Student: The target is the Spo0E like sporulation regulatory protein from Peptoniphilus: MDKVLTEKYNRGRRLIKELNEVLDRYQKLQFYIDTDQETDKATKIVLETQARIMREYINILTKRLENTEY

The starting nanobody, numbered sequentially, is: QVQLQESGGGLVQAGGSLRLSCAASGRTYGIYAVGWFRKAPGKEREFVAAIISFTGSTYYADSVKGRFAFSRDNAKNTVYLQMNSLKPEDTAVYYCVASDYVPFNREDSDFYNYWGQGTQVTVSS

Predicted complex (target, then binder):
Amino acid sequence: MDKVLTEKYNRGRRLIKELNEVLDRYQKLQFYIDTDQETDKATKIVLETQARIMREYINILTKRLENTEY
Amino acid sequence: QVQLQESGGGLVQAGGSLRLSCAASGRTYGIYAVGWFRKAPGKEREFVAAIISFTGSTYYADSVKGRFAFSRDNAKNTVYLQMNSLKPEDTAVYYCVASDYVPFNREDSDFYNYWGQGTQVTVSS
Repeated sequence: MDKVLTEKYNRGRRLIKELNEVLDRYQKLQFYIDTDQETDKATKIVLETQARIMREYINILTKRLENTEY
Repeated sequence: QVQLQESGGGLVQAGGSLRLSCAASGRTYGIYAVGWFRKAPGKEREFVAAIISFTGSTYYADSVKGRFAFSRDNAKNTVYLQMNSLKPEDTAVYYCVASDYVPFNREDSDFYNYWGQGTQVTVSS
């Protein structure tokens, strides 16, 4: 088996797994932010910042996946 | 959890243009990819186009490249498919589709878990 093709396949598979895990956590966090009315304002700002960071991480992982040519 | 509503279909002469709209409601922040499939009588569902929500990257079937263009309005949670230089073979029911996970094959309809009801596009010669 071609070692280069095997490594690209494994990297793509790991990227998809990581991406889906982060996407799931982002969806749950955003749902919590949108529906929770008891968290104080300072804490909610931190959570919103976390959600923005997670969106950017998802964006970057998606760009890496698009570049793996699978 | 996500509802998709297509509009903008109709009857058009060959060489003409139509713009399809797909409005999303519900948990829209969870959408990873939005796309269009079409079904003509006697044919299998065919991938038309997709957009990746997080990057804005667009993908087109070879049969529509250069003629169809994807765009979106995030404020309205709406995507558009501009269809130019329409041909009789573009006649089909067009479905807006979405997934809340990474589609392993963006051209495989099985990787989209949300479907609209469809809008008819008919292109006469």

All structures and effects on binding here come from computation rather than experiment.

Does the binder substitution F104->E reduce affinity for the target?

Tutor: Yes, predicted affinity falls sharply. F104 in CDR3 rests against the target's I16, and the variant has no reliable docked position. Charge beside a hydrophobic side chain may be costly, at least in this design. The starting sequence remains the parent.

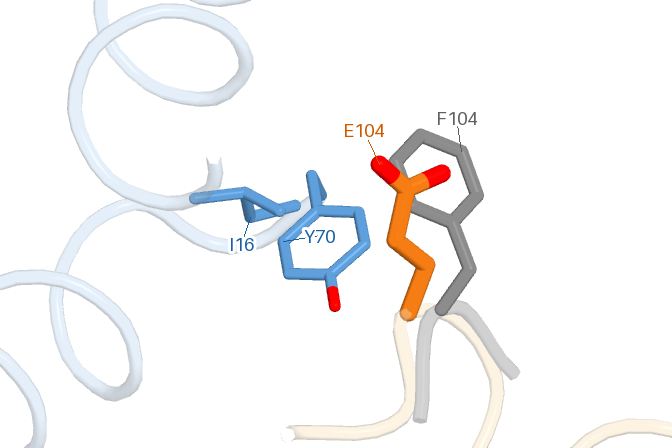
F104->E overlaid on the parent's pose near I16 and Y70, with the old side chain gray, the new one orange and target residues blue. In every panel, a dashed line is a polar contact in that particular model; the text goes by what most predictions agree on, which may be fewer bonds.

Student: How would you describe the impact of S57->A with Y59->Q?

Tutor: Strongly negative, most likely. Both CDR2 residues hydrogen-bond to the target's E66, and the variant cannot be placed with confidence. Removing their hydroxyls may leave that carboxylate short of partners, though neither substitution can be blamed individually.

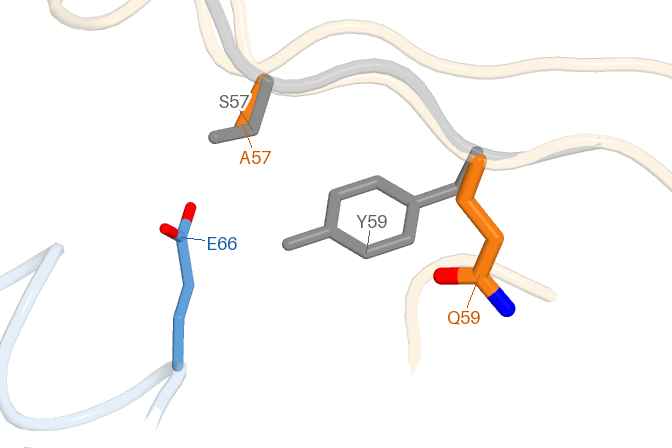
S57->A and Y59->Q overlaid on the parent's pose beside E66.

Student: Would Y101->V hurt the binder's grip?

Tutor: Yes, it is predicted to weaken binding greatly, leaving no dependable pose. Y101 in CDR3 only grazes the target's N20 and L23, so contacts don't explain this. Perhaps beta-branched valine disturbs the loop's shape.

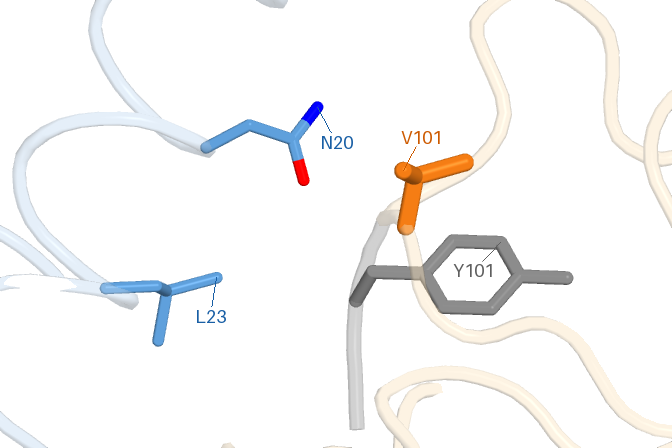
Y101->V near the target's N20 and L23.

Student: Y32->M: good idea or bad idea for binding?

Tutor: Bad idea; predicted binding drops steeply, and the docking becomes uncertain. Y32 in CDR1 lies against the target's L19, L23 and T62, and hydrogen-bonds to T62. Methionine keeps hydrophobicity but lacks the ring and hydroxyl that seem to suit this patch.

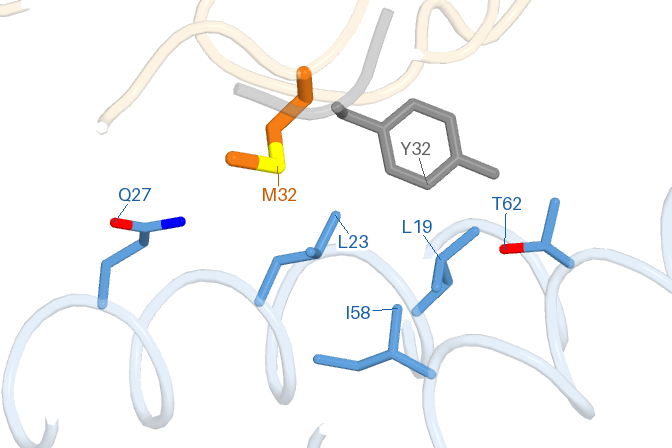
Y32->M among the target's L19, L23, Q27, I58 and T62.

Student: Can you tell me whether G30->L with D100->T improves or worsens binding?

Tutor: It improves predicted binding, and this becomes the parent. Both positions keep their backbone hydrogen bonds to the target's Q27, and L30 adds packing against it. Elsewhere, binder Y29 gains contact with Y26, and binder T55 with E66. A snugger fit may explain the gain, but the substitutions share the credit.

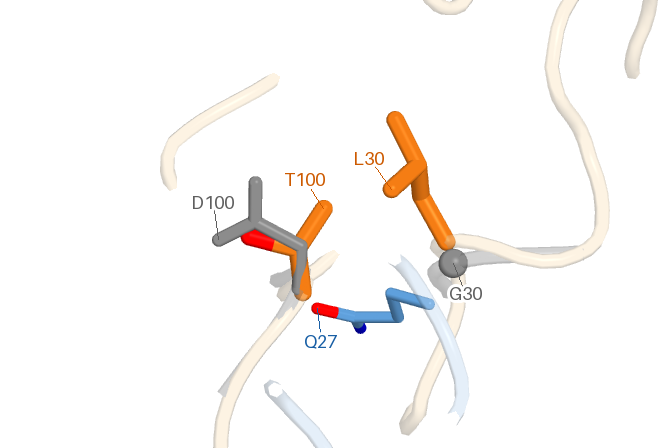
G30->L and D100->T around the target's Q27.

Student: Does L30->K with I52->L reduce affinity?

Tutor: No, predicted affinity seems steady, so the parent stays. K30 preserves the backbone bond and packing with the target's Q27, plausibly through its long aliphatic stem. In CDR2, L52 leans on E66, which I52 only brushed, while binder T55 trades packing on E66 for N59.

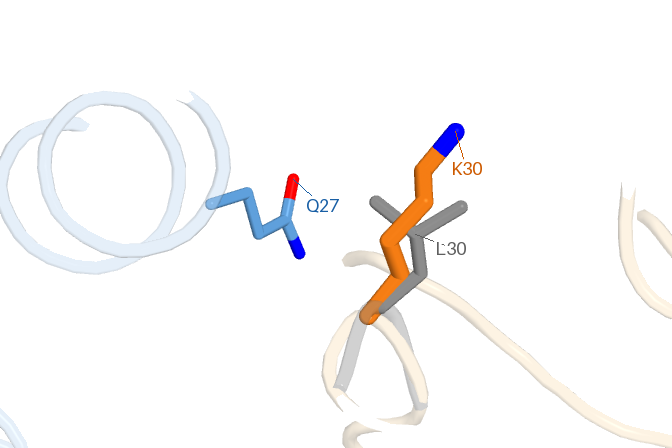
L30->K beside the target's Q27.

Student: What impact do R27->K and Y32->K have together?

Tutor: A very negative one, most likely, with no trustworthy pose. In the parent, CDR1's R27 lies against the target's F31, while Y32 covers L19 and L23 and bonds to T62. Lysine near those leucines is the suspect, since methionine also fares badly there, but R27->K may contribute.

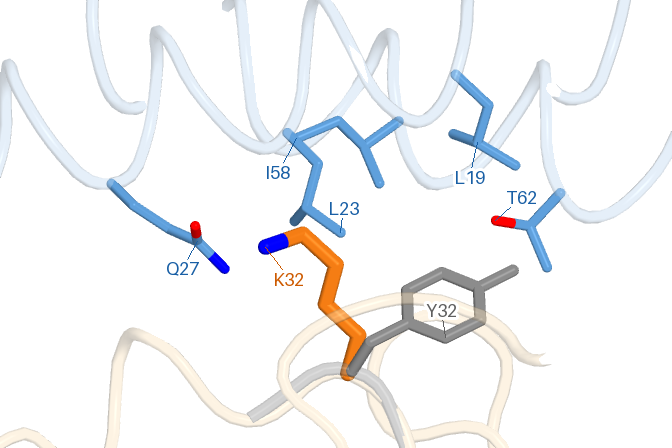
Y32->K overlaid on the parent's pose near L19, L23, Q27, I58 and T62.

Student: Would F104->I hurt the grip?

Tutor: No, modelled binding holds steady, and the parent is kept. Isoleucine scarcely reaches the target's I16, so the ring's close packing there appears dispensable.

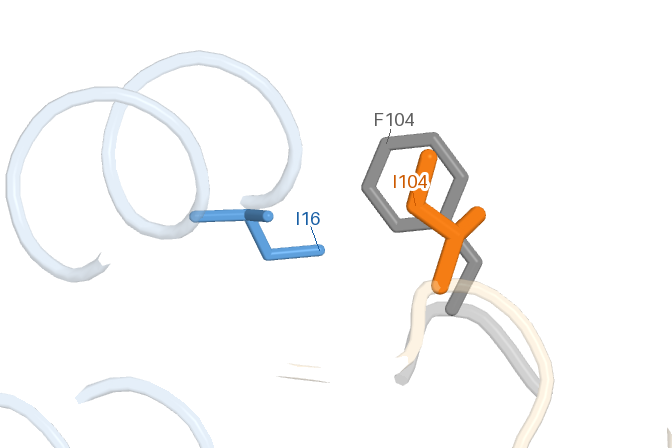
F104->I next to the target's I16.

Student: T55->Q with F104->L: good idea or bad?

Tutor: Bad idea; computed binding drops. L104 still meets the target's I16. In CDR2, Q55 touches N59 and T62 but gives up threonine's packing on K63 and E66 and its hydrogen bond to E66. Binder Y29 also loses Y26. The missing bond is a plausible cause, though this pair cannot establish it.

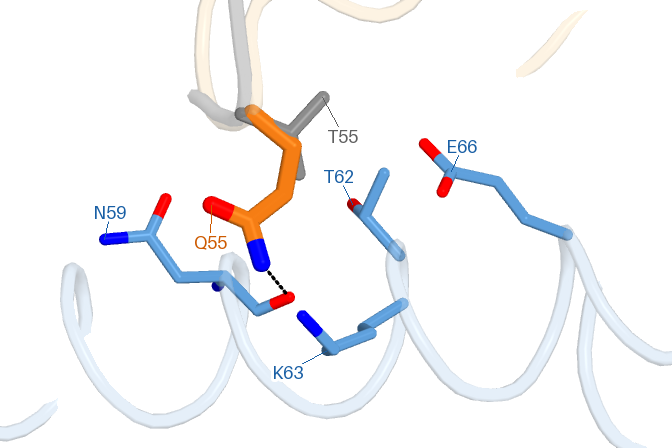
T55->Q near the target's N59, T62, K63 and E66.

Student: Does Y29->W with L30->I improve or worsen binding?

Tutor: It worsens it greatly, by prediction. Y29 in CDR1 nestles among the target's Y26, Q27, Q30 and F31, whereas W29 reaches just Q30 and D34. I30 keeps leucine's contacts with Q27, so I suspect the larger ring fits poorly.

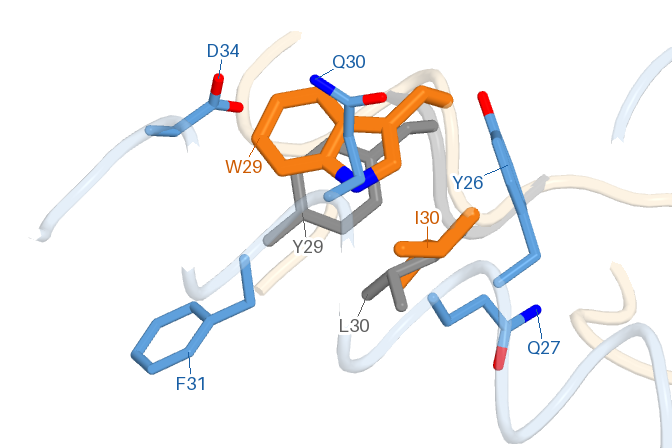
Y29->W and L30->I near the target's Y26, Q27, Q30, F31 and D34.

Student: Does Y29->R reduce affinity?

Tutor: Yes, predicted affinity decreases a great deal. Arginine touches and hydrogen-bonds to the target's Q30 but abandons Y26, Q27 and F31, as tryptophan does. A new polar bond apparently cannot replace tyrosine's fit between those residues.

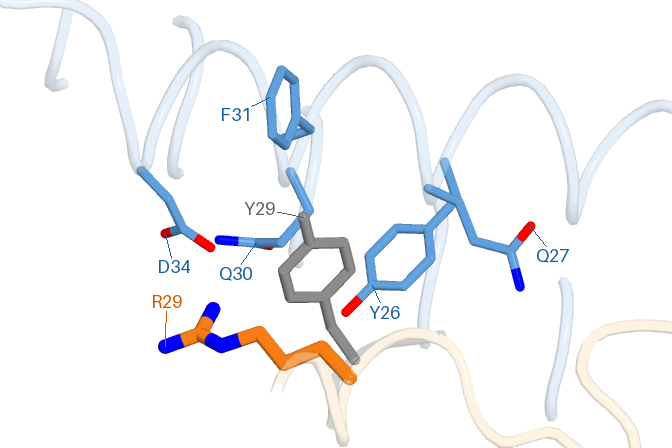
Y29->R near the target's Y26, Q27, Q30, F31 and D34.

Student: How would you describe the impact of F104->Y?

Tutor: Negligible, most likely, so the parent stands. Tyrosine rests on the target's I16 just as phenylalanine does, and its hydroxyl finds no steady partner.

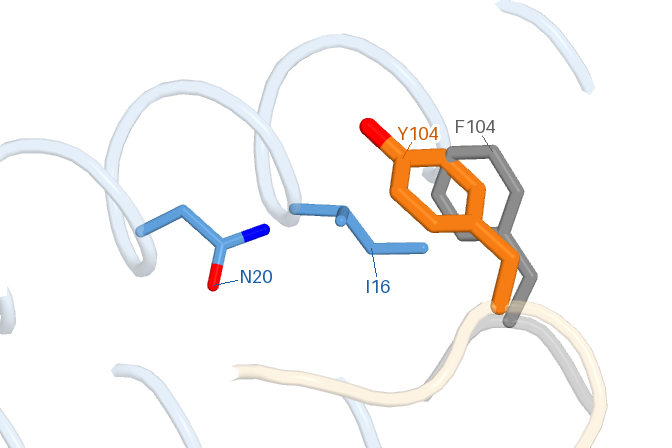
F104->Y near the target's I16 and N20.

Student: Would F104->L with S109->E hurt the grip?

Tutor: No, binding is expected to hold steady, and the parent is unchanged. L104 maintains contact with the target's I16, while CDR3 position 109 makes no lasting contact with either side chain. Leucine's apparent harmlessness here points to T55->Q as the cause of the earlier drop.

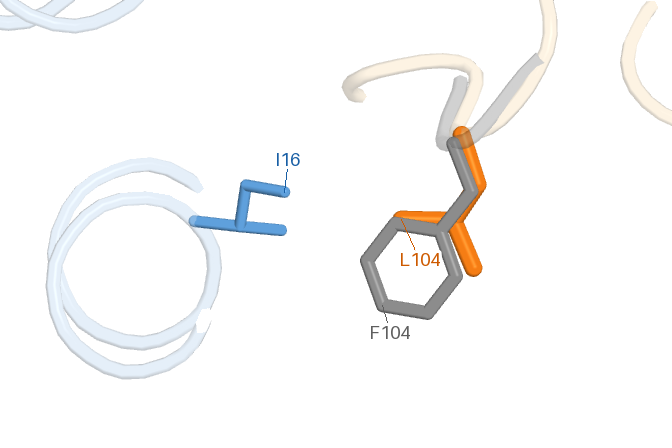
F104->L beside the target's I16.

Student: F54->Y: good idea or bad?

Tutor: Good idea; predicted affinity rises, and this is the new parent. The CDR2 ring keeps its packing on the target's L23, R55 and I58 and its backbone hydrogen bond to N59, and now packs against N59 too. Tyrosine may suit a hydrophobic patch with a polar rim, although no new hydrogen bond appears.

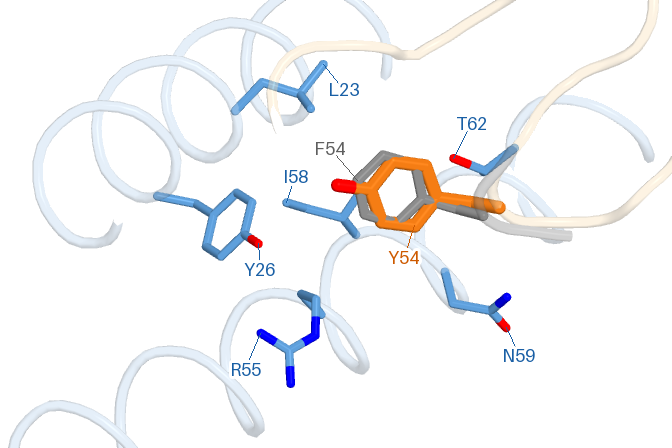
F54->Y among the target's L23, Y26, R55, I58, N59 and T62.

Student: Can you tell me whether Y54->L with F104->I improves or worsens binding?

Tutor: It worsens predicted binding severely. L54 still touches the target's I58 and N59 but loses L23, R55 and the backbone bond. I104 only skims I16, but that substitution is neutral alone in the previous parent, so losing the ring at 54 is the likelier cause.

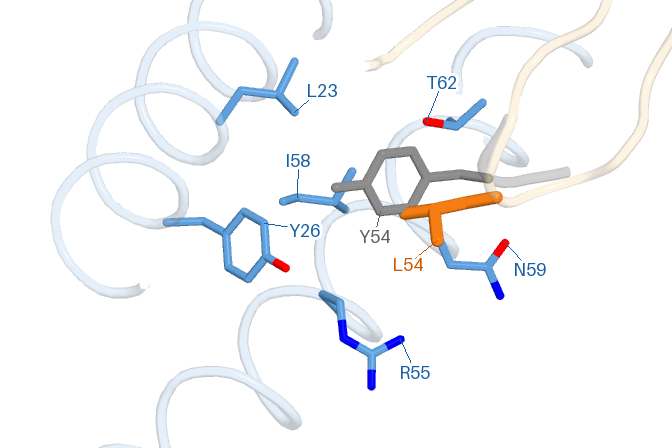
Y54->L among the target's L23, Y26, R55, I58, N59 and T62.

Student: Does L30->A with Y54->T reduce affinity?

Tutor: Yes, computed affinity decreases. A30 keeps both kinds of contact with the target's Q27, but T54 retains only packing on N59. Binder R27 gains a hydrogen bond to Q27's backbone, while binder R106 loses a salt bridge with E69. The missing ring probably matters again, though contacts don't readily explain why this drop is smaller than the last.

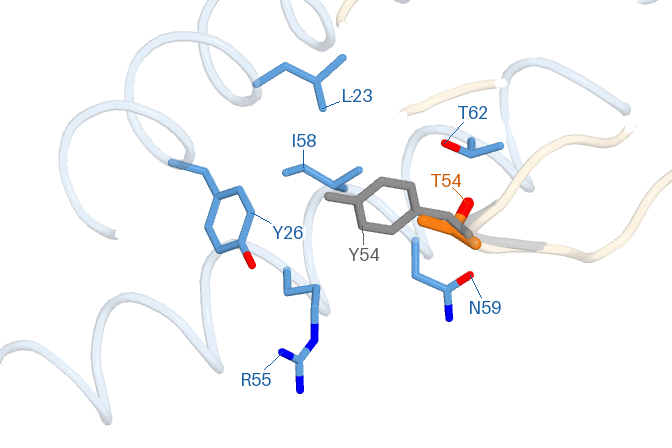
Y54->T among the target's L23, Y26, R55, I58, N59 and T62.

Student: And the impact of Y101->S with F104->E?

Tutor: Positive, most likely, and both are carried forward. S101 grazes the target's N20 and L23 as tyrosine does, and E104 packs on I16, presumably through its methylenes. These contacts don't explain the gain. F104->E alone is very damaging in the starting design, so its effect seems to depend on context, whether S101 or the substitutions adopted in between.

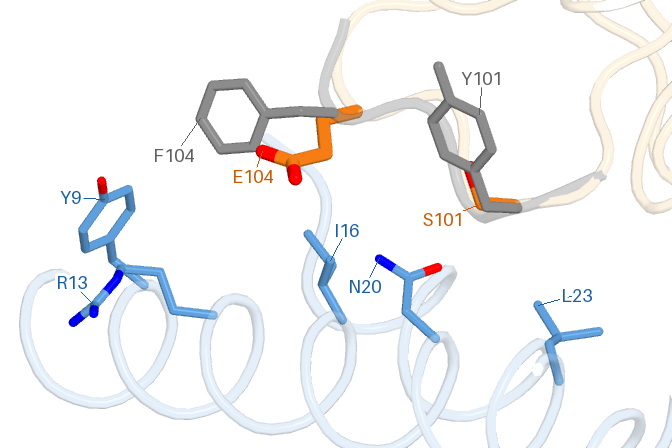
Y101->S and F104->E near the target's Y9, R13, I16, N20 and L23.

Student: Which design is best overall?

Tutor: This last one, with G30->L, F54->Y, D100->T, Y101->S and F104->E. It has a confidently modelled interface and is predicted to bind far better than the start.

Its sequence is: QVQLQESGGGLVQAGGSLRLSCAASGRTYLIYAVGWFRKAPGKEREFVAAIISYTGSTYYADSVKGRFAFSRDNAKNTVYLQMNSLKPEDTAVYYCVASTSVPENREDSDFYNYWGQGTQVTVSS

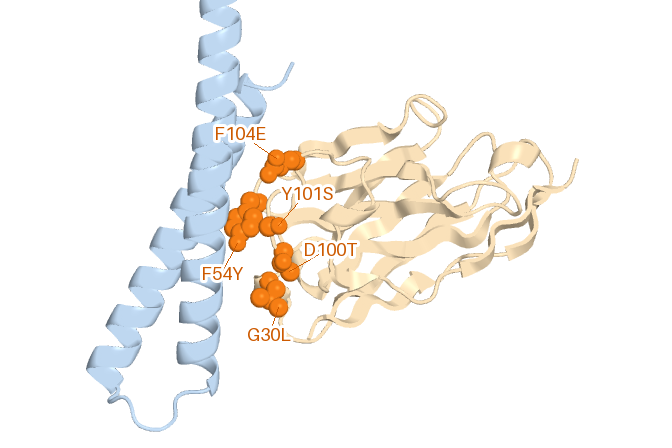
The final complex, with the target pale blue, the binder pale orange and side chains that differ from the start as orange spheres.

Student: What does this target want from a binder?

Tutor: The predictions favor tyrosines at three binder positions: 29 against the target's Y26, Q27 and Q30, 32 over L19 and L23 with a bond to T62, and 54 against L23, R55, I58 and N59. They also favor keeping the hydroxyls of binder T55 and S57 by the target's E66.

The backbones of binder L30 and T100 bond to Q27, and that of V102 to N20. Binder R27 on F31 and R106 paired with E69 round out the modelled interface. Position 104 accepts varied hydrophobic or aromatic side chains near I16, but glutamate is favored only in the final context, which includes S101.

Avoid nonaromatic residues at 32 or 54, arginine and probably tryptophan at 29, valine at 101, and stripping away the hydroxyls around the target's E66.